Researcher: The target is the HK97-gp10 family putative phage morphogenesis protein from Limosilactobacillus reuteri.

Target sequence: MSGNYIKLEGATEIANALRDKQHMTAVKAIVKRNGAMLQSRAQDNMDKAYIKGYSTGATKRSTTLKTADSGLTAIVAPHTAYFSYLEYGTRFMEAKPTLGPALTYQAVQFVNELNRLFK

Starting minibinder sequence: MKKEELEEALEKLKEAAEKGEFDEELAKYIQEKAKEMAKENQGKDPIFNLILAQIQKIFDIALILN

Predicted structure:
Amino acid sequence: MSGNYIKLEGATEIANALRDKQHMTAVKAIVKRNGAMLQSRAQDNMDKAYIKGYSTGATKRSTTLKTADSGLTAIVAPHTAYFSYLEYGTRFMEAKPTLGPALTYQAVQFVNELNRLFK
Amino acid sequence: MKKEELEEALEKLKEAAEKGEFDEELAKYIQEKAKEMAKENQGKDPIFNLILAQIQKIFDIALILN
């Protein structure tokens, strides 16, 4: 992955170990909910990081949420050509991280929710 | 004790991430601690071991992206 999308994955191995359809449904719900929150948090970070006079909302609007692995993986991706310049900066522009911090935050939430499910 | 320490470290990393910051040293510490706990839990709670493995995998990705 070249850094233009992020995903919450690994729930498949947990689900396969369960052999319990109630837990499978709960894991899929956790994946879907956390994917939506990841998308929303990335978009909120974009609102805060991209200066008012220079934000057109294009990167925010281009940010998609997709599911894979029968609902056990969530993928969030912005689709503008210039996203990487905004996220990582250039020689002449300071980095404005949005997606990376959103992943870090949501990854902790995702792990916490999975852990609580199996207590 | 180690479980509470891991949870506190995760919360601290989340708080920094909420502000748009990434604490690389803390993330590495969390990953190392999860690996240690997985060794200690080997052959016991298999679901908890999978959660610990998930922490290691997710933080591999986070360290690469940040």

Modeller: Every structure and binding effect discussed here is a computed prediction, with no measurement behind it.

Researcher: What does L50I do, in the binder's third helix?

Modeller: It is predicted to be tolerated, with no real gain. Leu50 rests against target Ile14, and isoleucine keeps that contact while also reaching target Glu13. The two side chains match in size and hydrophobicity, which probably makes them interchangeable here. The starting design remains the current lead.

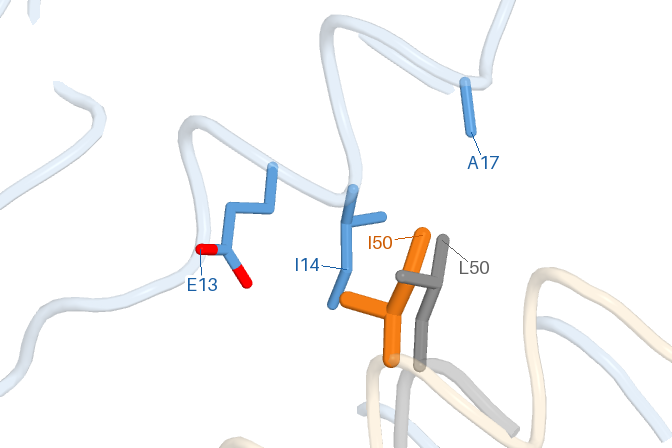
L50I beside target Glu13, Ile14 and Ala17, with the old side chain gray, the new one orange and target residues blue. Here and below, any dashes link polar atoms that lie close in one sampled model; some don't hold up in repeat predictions, and the text doesn't count them.

Researcher: And L13E, in the first helix?

Modeller: The design is about as likely to bind as before, by the model. Leu13 lies against target Thr104, which glutamate only grazes, and binder Ile58 loses touch with target Phe110. Leucine's contact seems to contribute little. The mutation is not kept.

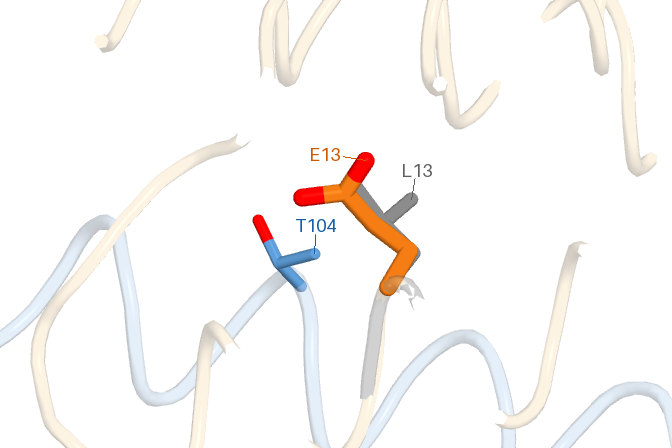
L13E with target Thr104.

Researcher: What about K14F together with N66L?

Modeller: That pair is predicted to be damaging. Lys14, in the first helix, lies along target Tyr105, Val108 and Gln109 and hydrogen-bonds to Gln109, while Asn66, at the binder's tip, touches target Gly100. Both replacements remove hydrogen-bonding groups, but the variant has no reliable placement on the target, and either could be responsible.

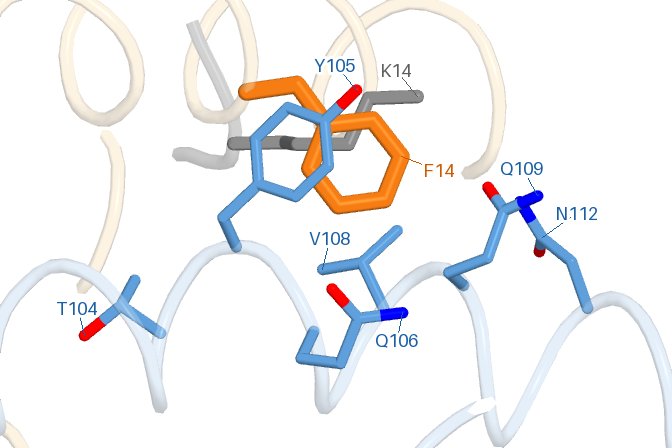
K14F among target residues including Tyr105, Val108 and Gln109.

Researcher: How does A17H fare?

Modeller: By the model, it makes the design less likely to bind. Ala17 tucks its methyl group against target Thr104 and Tyr105. With histidine, the model cannot settle on a bound arrangement. My inference is that the two helices sit too close here for a ring.

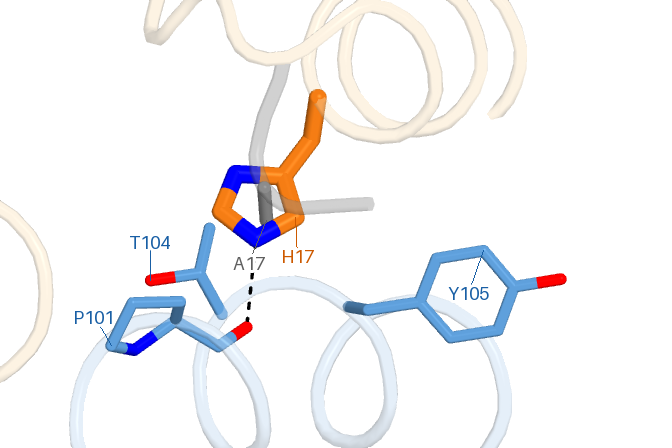
A17H near target Pro101, Thr104 and Tyr105.

Researcher: Suppose we combine E18Y and A62W.

Modeller: The predicted effect is damaging. Glu18 leans on target Tyr105, and Ala62, in the third helix, just brushes target Leu103 and Thr104. Large aromatics might crowd this stretch of the target, but the resulting complex is too uncertain to show that or to separate the mutations.

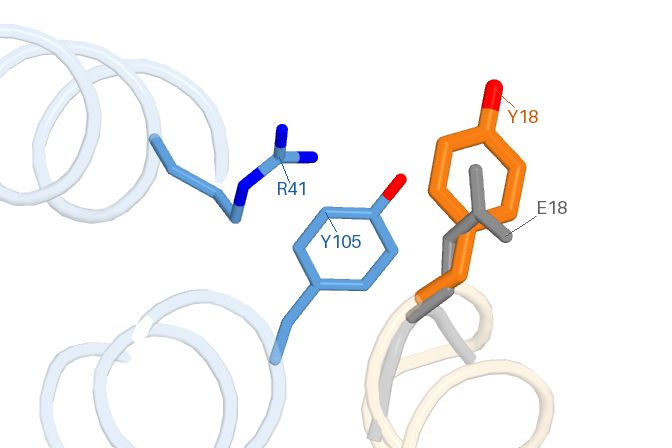
E18Y with target Arg41 and Tyr105.

Researcher: What happens with A17I and N66S?

Modeller: This design is less likely to bind, by the model, and has no dependable pose. Isoleucine adds branched bulk where Ala17 meets target Thr104 and Tyr105, consistent with the tight fit suggested by histidine. However, shortening Asn66 beside target Gly100 could also contribute. The starting design is still the current lead.

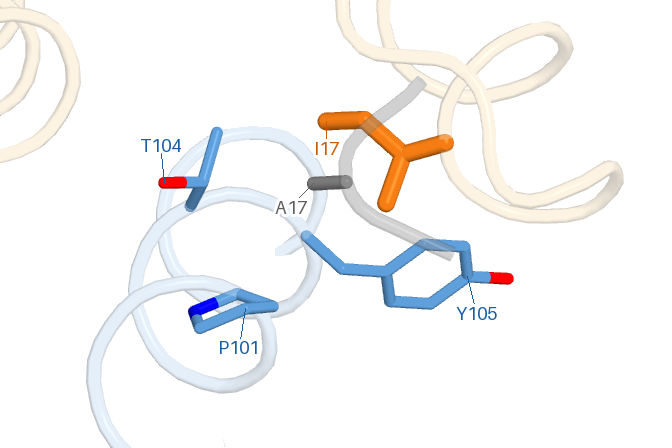
A17I beside target Pro101, Thr104 and Tyr105.

Researcher: What does L13V give?

Modeller: It is predicted to be advantageous, and this design becomes the current lead. Valine itself scarcely reaches target Thr104, which leucine contacted. The gains are in the third helix: binder Gln54 and Ile58 now meet target Val111, and binder Leu65 meets target Gly100, although Ile58 leaves target Phe110. The smaller side chain may let the binder settle differently.

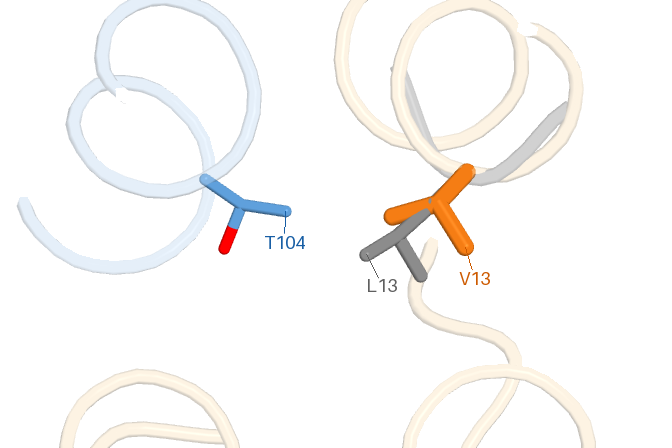
L13V next to target Thr104.

Researcher: From there, what about V13Y with Q54N?

Modeller: The model makes it far less likely to bind, with no credible docked arrangement. Gln54 hydrogen-bonds to the backbone of target Glu9 and touches target Val111, and the shorter asparagine may fall short of them. Tyrosine is also much bulkier than Val13, near target Thr104. Either could explain the drop.

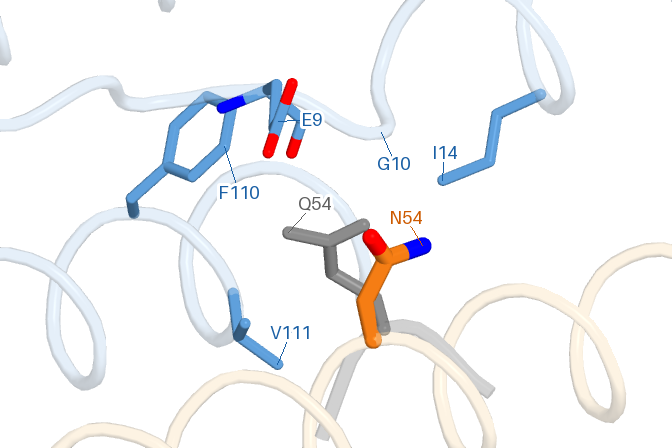
Q54N among target Glu9, Gly10, Ile14, Phe110 and Val111.

Researcher: And L50G with I58N, both in the third helix?

Modeller: Together they are predicted to be advantageous, giving a new current lead. Gly50 gives up most of leucine's contact with target Glu13 and Ile14, while binder Ile51 picks up Ile14. Ile58 sat against target Ala107 and Val111. Asn58 instead meets target Leu8 and Glu9 and hydrogen-bonds to the Glu9 backbone, a bond that binder Gln54 loses. An amide suits an accessible backbone because it can pair with polar groups that isoleucine cannot. Still, neither mutation appears alone, so the credit belongs to the pair.

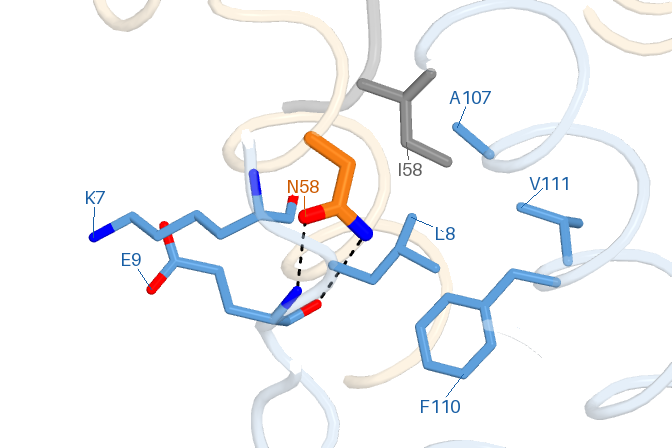
I58N with target residues including Leu8, Glu9, Ala107 and Val111.

Researcher: What follows from N58D plus F59R?

Modeller: They are predicted to be severely damaging, and no trustworthy pose emerges. Aspartate lacks the donor group that Asn58 can offer the backbone of target Glu9, and brings negative charge near that acidic residue. Arginine puts a charge where Phe59 covers the nonpolar target Ala107. Both are plausible causes.

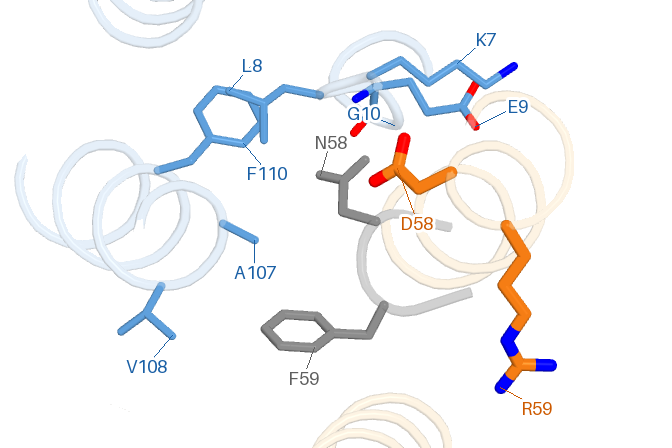
N58D and F59R laid onto the earlier design's pose, near target residues including Leu8, Glu9 and Ala107.

Researcher: How about E11D and Q54E?

Modeller: Binding becomes much less likely, by the model, and the binder's position is unresolved. Glu11, in the first helix, only skims target Val108 and Asn112. Gln54 now nestles against target Gly10, Phe110 and Leu114. I suspect the cost of burying a charge in that largely nonpolar spot, though shortening Glu11 may matter too.

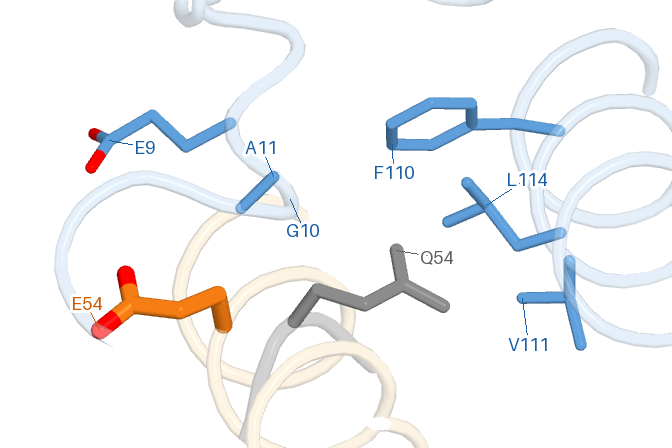
Q54E amid target residues including Gly10, Phe110 and Leu114.

Researcher: What do Q54S and I61Q do?

Modeller: They make the design far more likely to bind, by the model, and it becomes the current lead. Ser54 gives up glutamine's contacts with target Phe110 and Leu114, stays against target Gly10 and hydrogen-bonds to the backbone of target Glu9. Further along the third helix, Ile61 hardly reached target Thr104. Gln61 lies against target Ile6, Lys7 and Leu103 and hydrogen-bonds to the Lys7 backbone.

With binder Asn58, these residues form a polar row along the target's strand and the loop after it. Satisfying that backbone probably explains the gain, though the two mutations' shares are unknown.

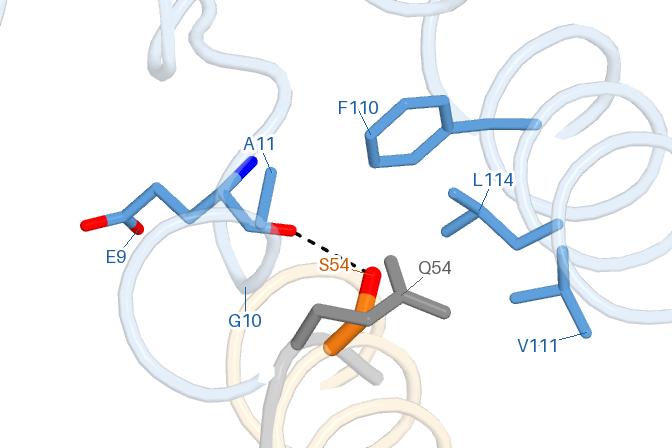
Q54S with target residues including Glu9, Gly10, Phe110 and Leu114.

Researcher: On that design, what about V13L and A53V?

Modeller: The pair is predicted to be tolerated, with no clear advantage, so it is not carried forward. Leu13 regains contact with target Thr104, and Val53, in the third helix, touches target Glu13 just as alanine does. Other contacts are mostly exchanged: target Ile14, for example, passes from binder Ile51 to binder Ile47.

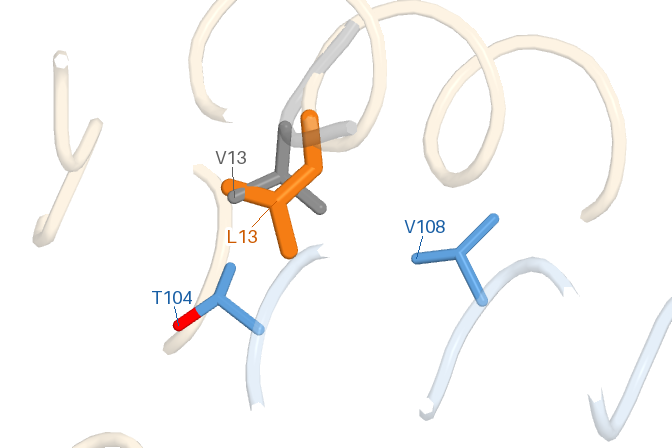
V13L near target Thr104 and Val108.

Researcher: And L10F combined with N66H?

Modeller: This combination is less likely to bind, by the model. Phe10, in the first helix, keeps leucine's contact with target Val108 and adds target Val111. But Asn66 hydrogen-bonds to target Thr104 and the backbone of target Gly100, whereas His66 holds no stable contact. Binder Glu11 also loses its hydrogen bond to target Asn112. The lost polar contacts may outweigh the added packing, though I cannot assign that to one mutation.

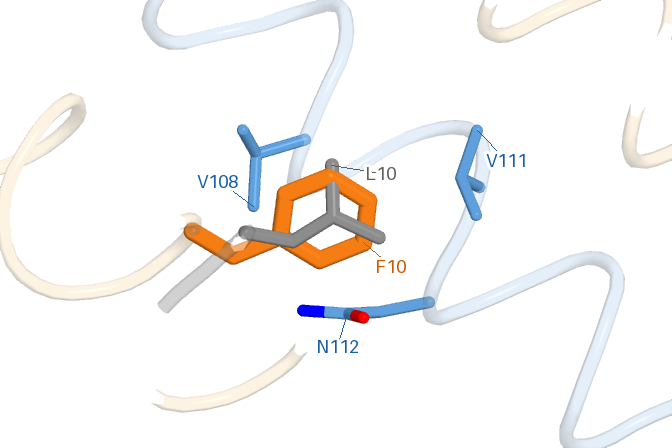
L10F against target Val108, Val111 and Asn112.

Researcher: What is the effect of Q42K with A53V?

Modeller: The predicted chance of binding is essentially unchanged. Binder position 42 lies in a loop with no lasting target contact as either glutamine or lysine, and Val53 again matches alanine's contact with target Glu13. Neither mutation is kept.

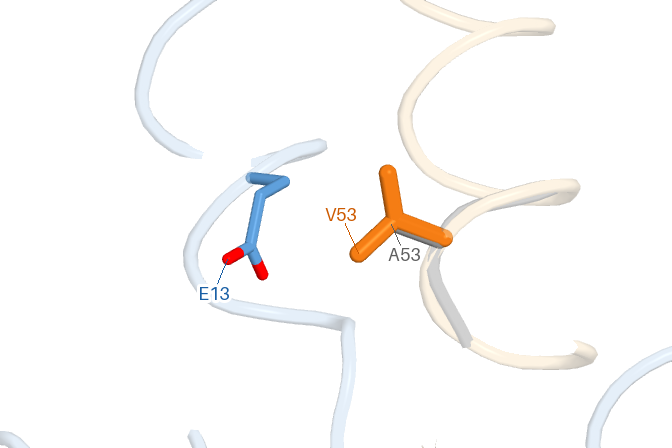
A53V beside target Glu13.

Researcher: And V13L by itself?

Modeller: It is predicted to be tolerated, and the current lead stands. Leucine presses on target Thr104, where valine only brushes Thr104 and Val108, and binder Phe59 gains target Ala107. Valine's earlier advantage does not show here, so it apparently depends on the surrounding interface.

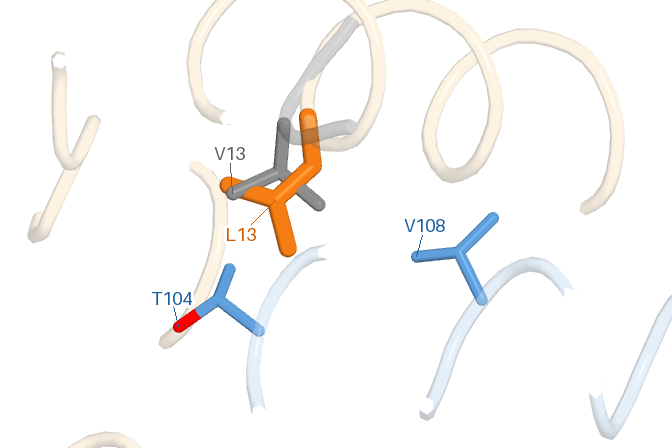
V13L with target Thr104 and Val108.

Researcher: What if L10I accompanies V13L?

Modeller: Then the prediction is damaging. Ile10 meets target Asn112 in place of target Val108, which Leu13 now touches. Binder Lys14 comes away from target Tyr105 and Val108, and binder Glu11 loses its bond to Asn112. Binder Glu7 gains a hydrogen bond to target Asn115 and a salt bridge to target Lys119, evidently not enough. Since V13L alone is neutral, L10I is the likely cause, perhaps because branching near the backbone shifts how the helix sits.

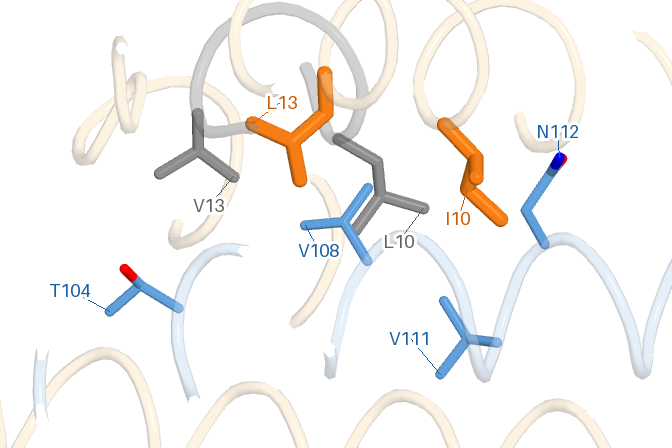
L10I and V13L with target Thr104, Val108, Val111 and Asn112.

Researcher: How does K14E fare?

Modeller: By the model, the design is less likely to bind. Glu14 keeps target Val108 and hydrogen-bonds to target Asn112, but gives up lysine's contact with target Tyr105 and its bond to target Gln109. Binder Leu10, Glu11 and Ala17 each lose contact with part of that target helix too. Lysine probably fits because its long carbon chain lies along the surface while its tip reaches Gln109.

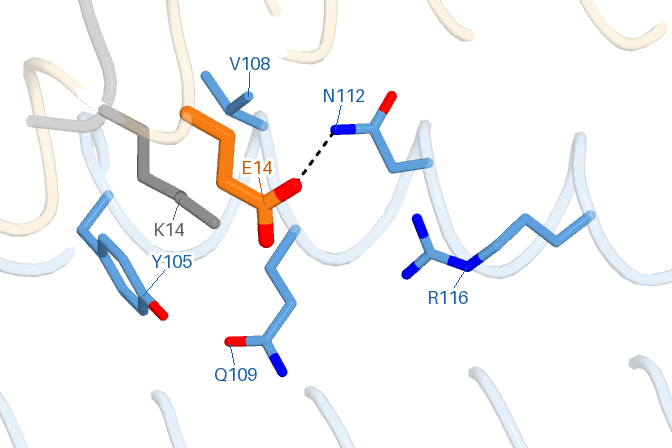
K14E among target residues including Tyr105, Val108, Gln109 and Asn112.

Researcher: Which design comes out best overall?

Modeller: The one carrying L13V, L50G, Q54S, I58N and I61Q. By the model, it is far more likely to bind than the starting design, and its interface is predicted with confidence.

Final sequence: MKKEELEEALEKVKEAAEKGEFDEELAKYIQEKAKEMAKENQGKDPIFNGILASIQKNFDQALILN

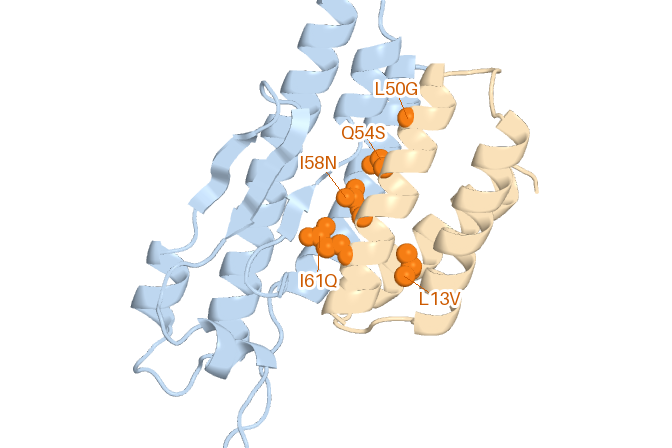
The whole final complex, with the target pale blue, the binder pale orange and side chains that differ from the start as orange spheres.

Researcher: So what does this target want from a binder?

Modeller: The predictions favor polar, uncharged side chains facing the target backbone from Lys7 to Glu9, here binder Ser54, Asn58 and Gln61. Nearby, they favor keeping a hydrophobic core, with binder Ile51, Ile55 and Phe59 against target Ile14, Val108, Val111 and Leu114. In the final design, binder Lys57 also forms a salt bridge with target Glu13, and binder Asn66 bonds to target Gly100 and Thr104.

Along the target helix from Thr104 to Asn112, the favored binder residues are leucine at 10, a long, amine-tipped lysine at 14 and a small alanine at 17. Binder positions 42 and 53 accept the changes tried, and position 13 takes valine or leucine.

The predictions argue against bulk at binder position 17, glutamate at 14 and isoleucine at 10. With less certainty, because those mutations come in pairs, they also discourage acids at 54 or 58, arginine at 59, large aromatics at 13, 18 or 62, and replacing Asn66.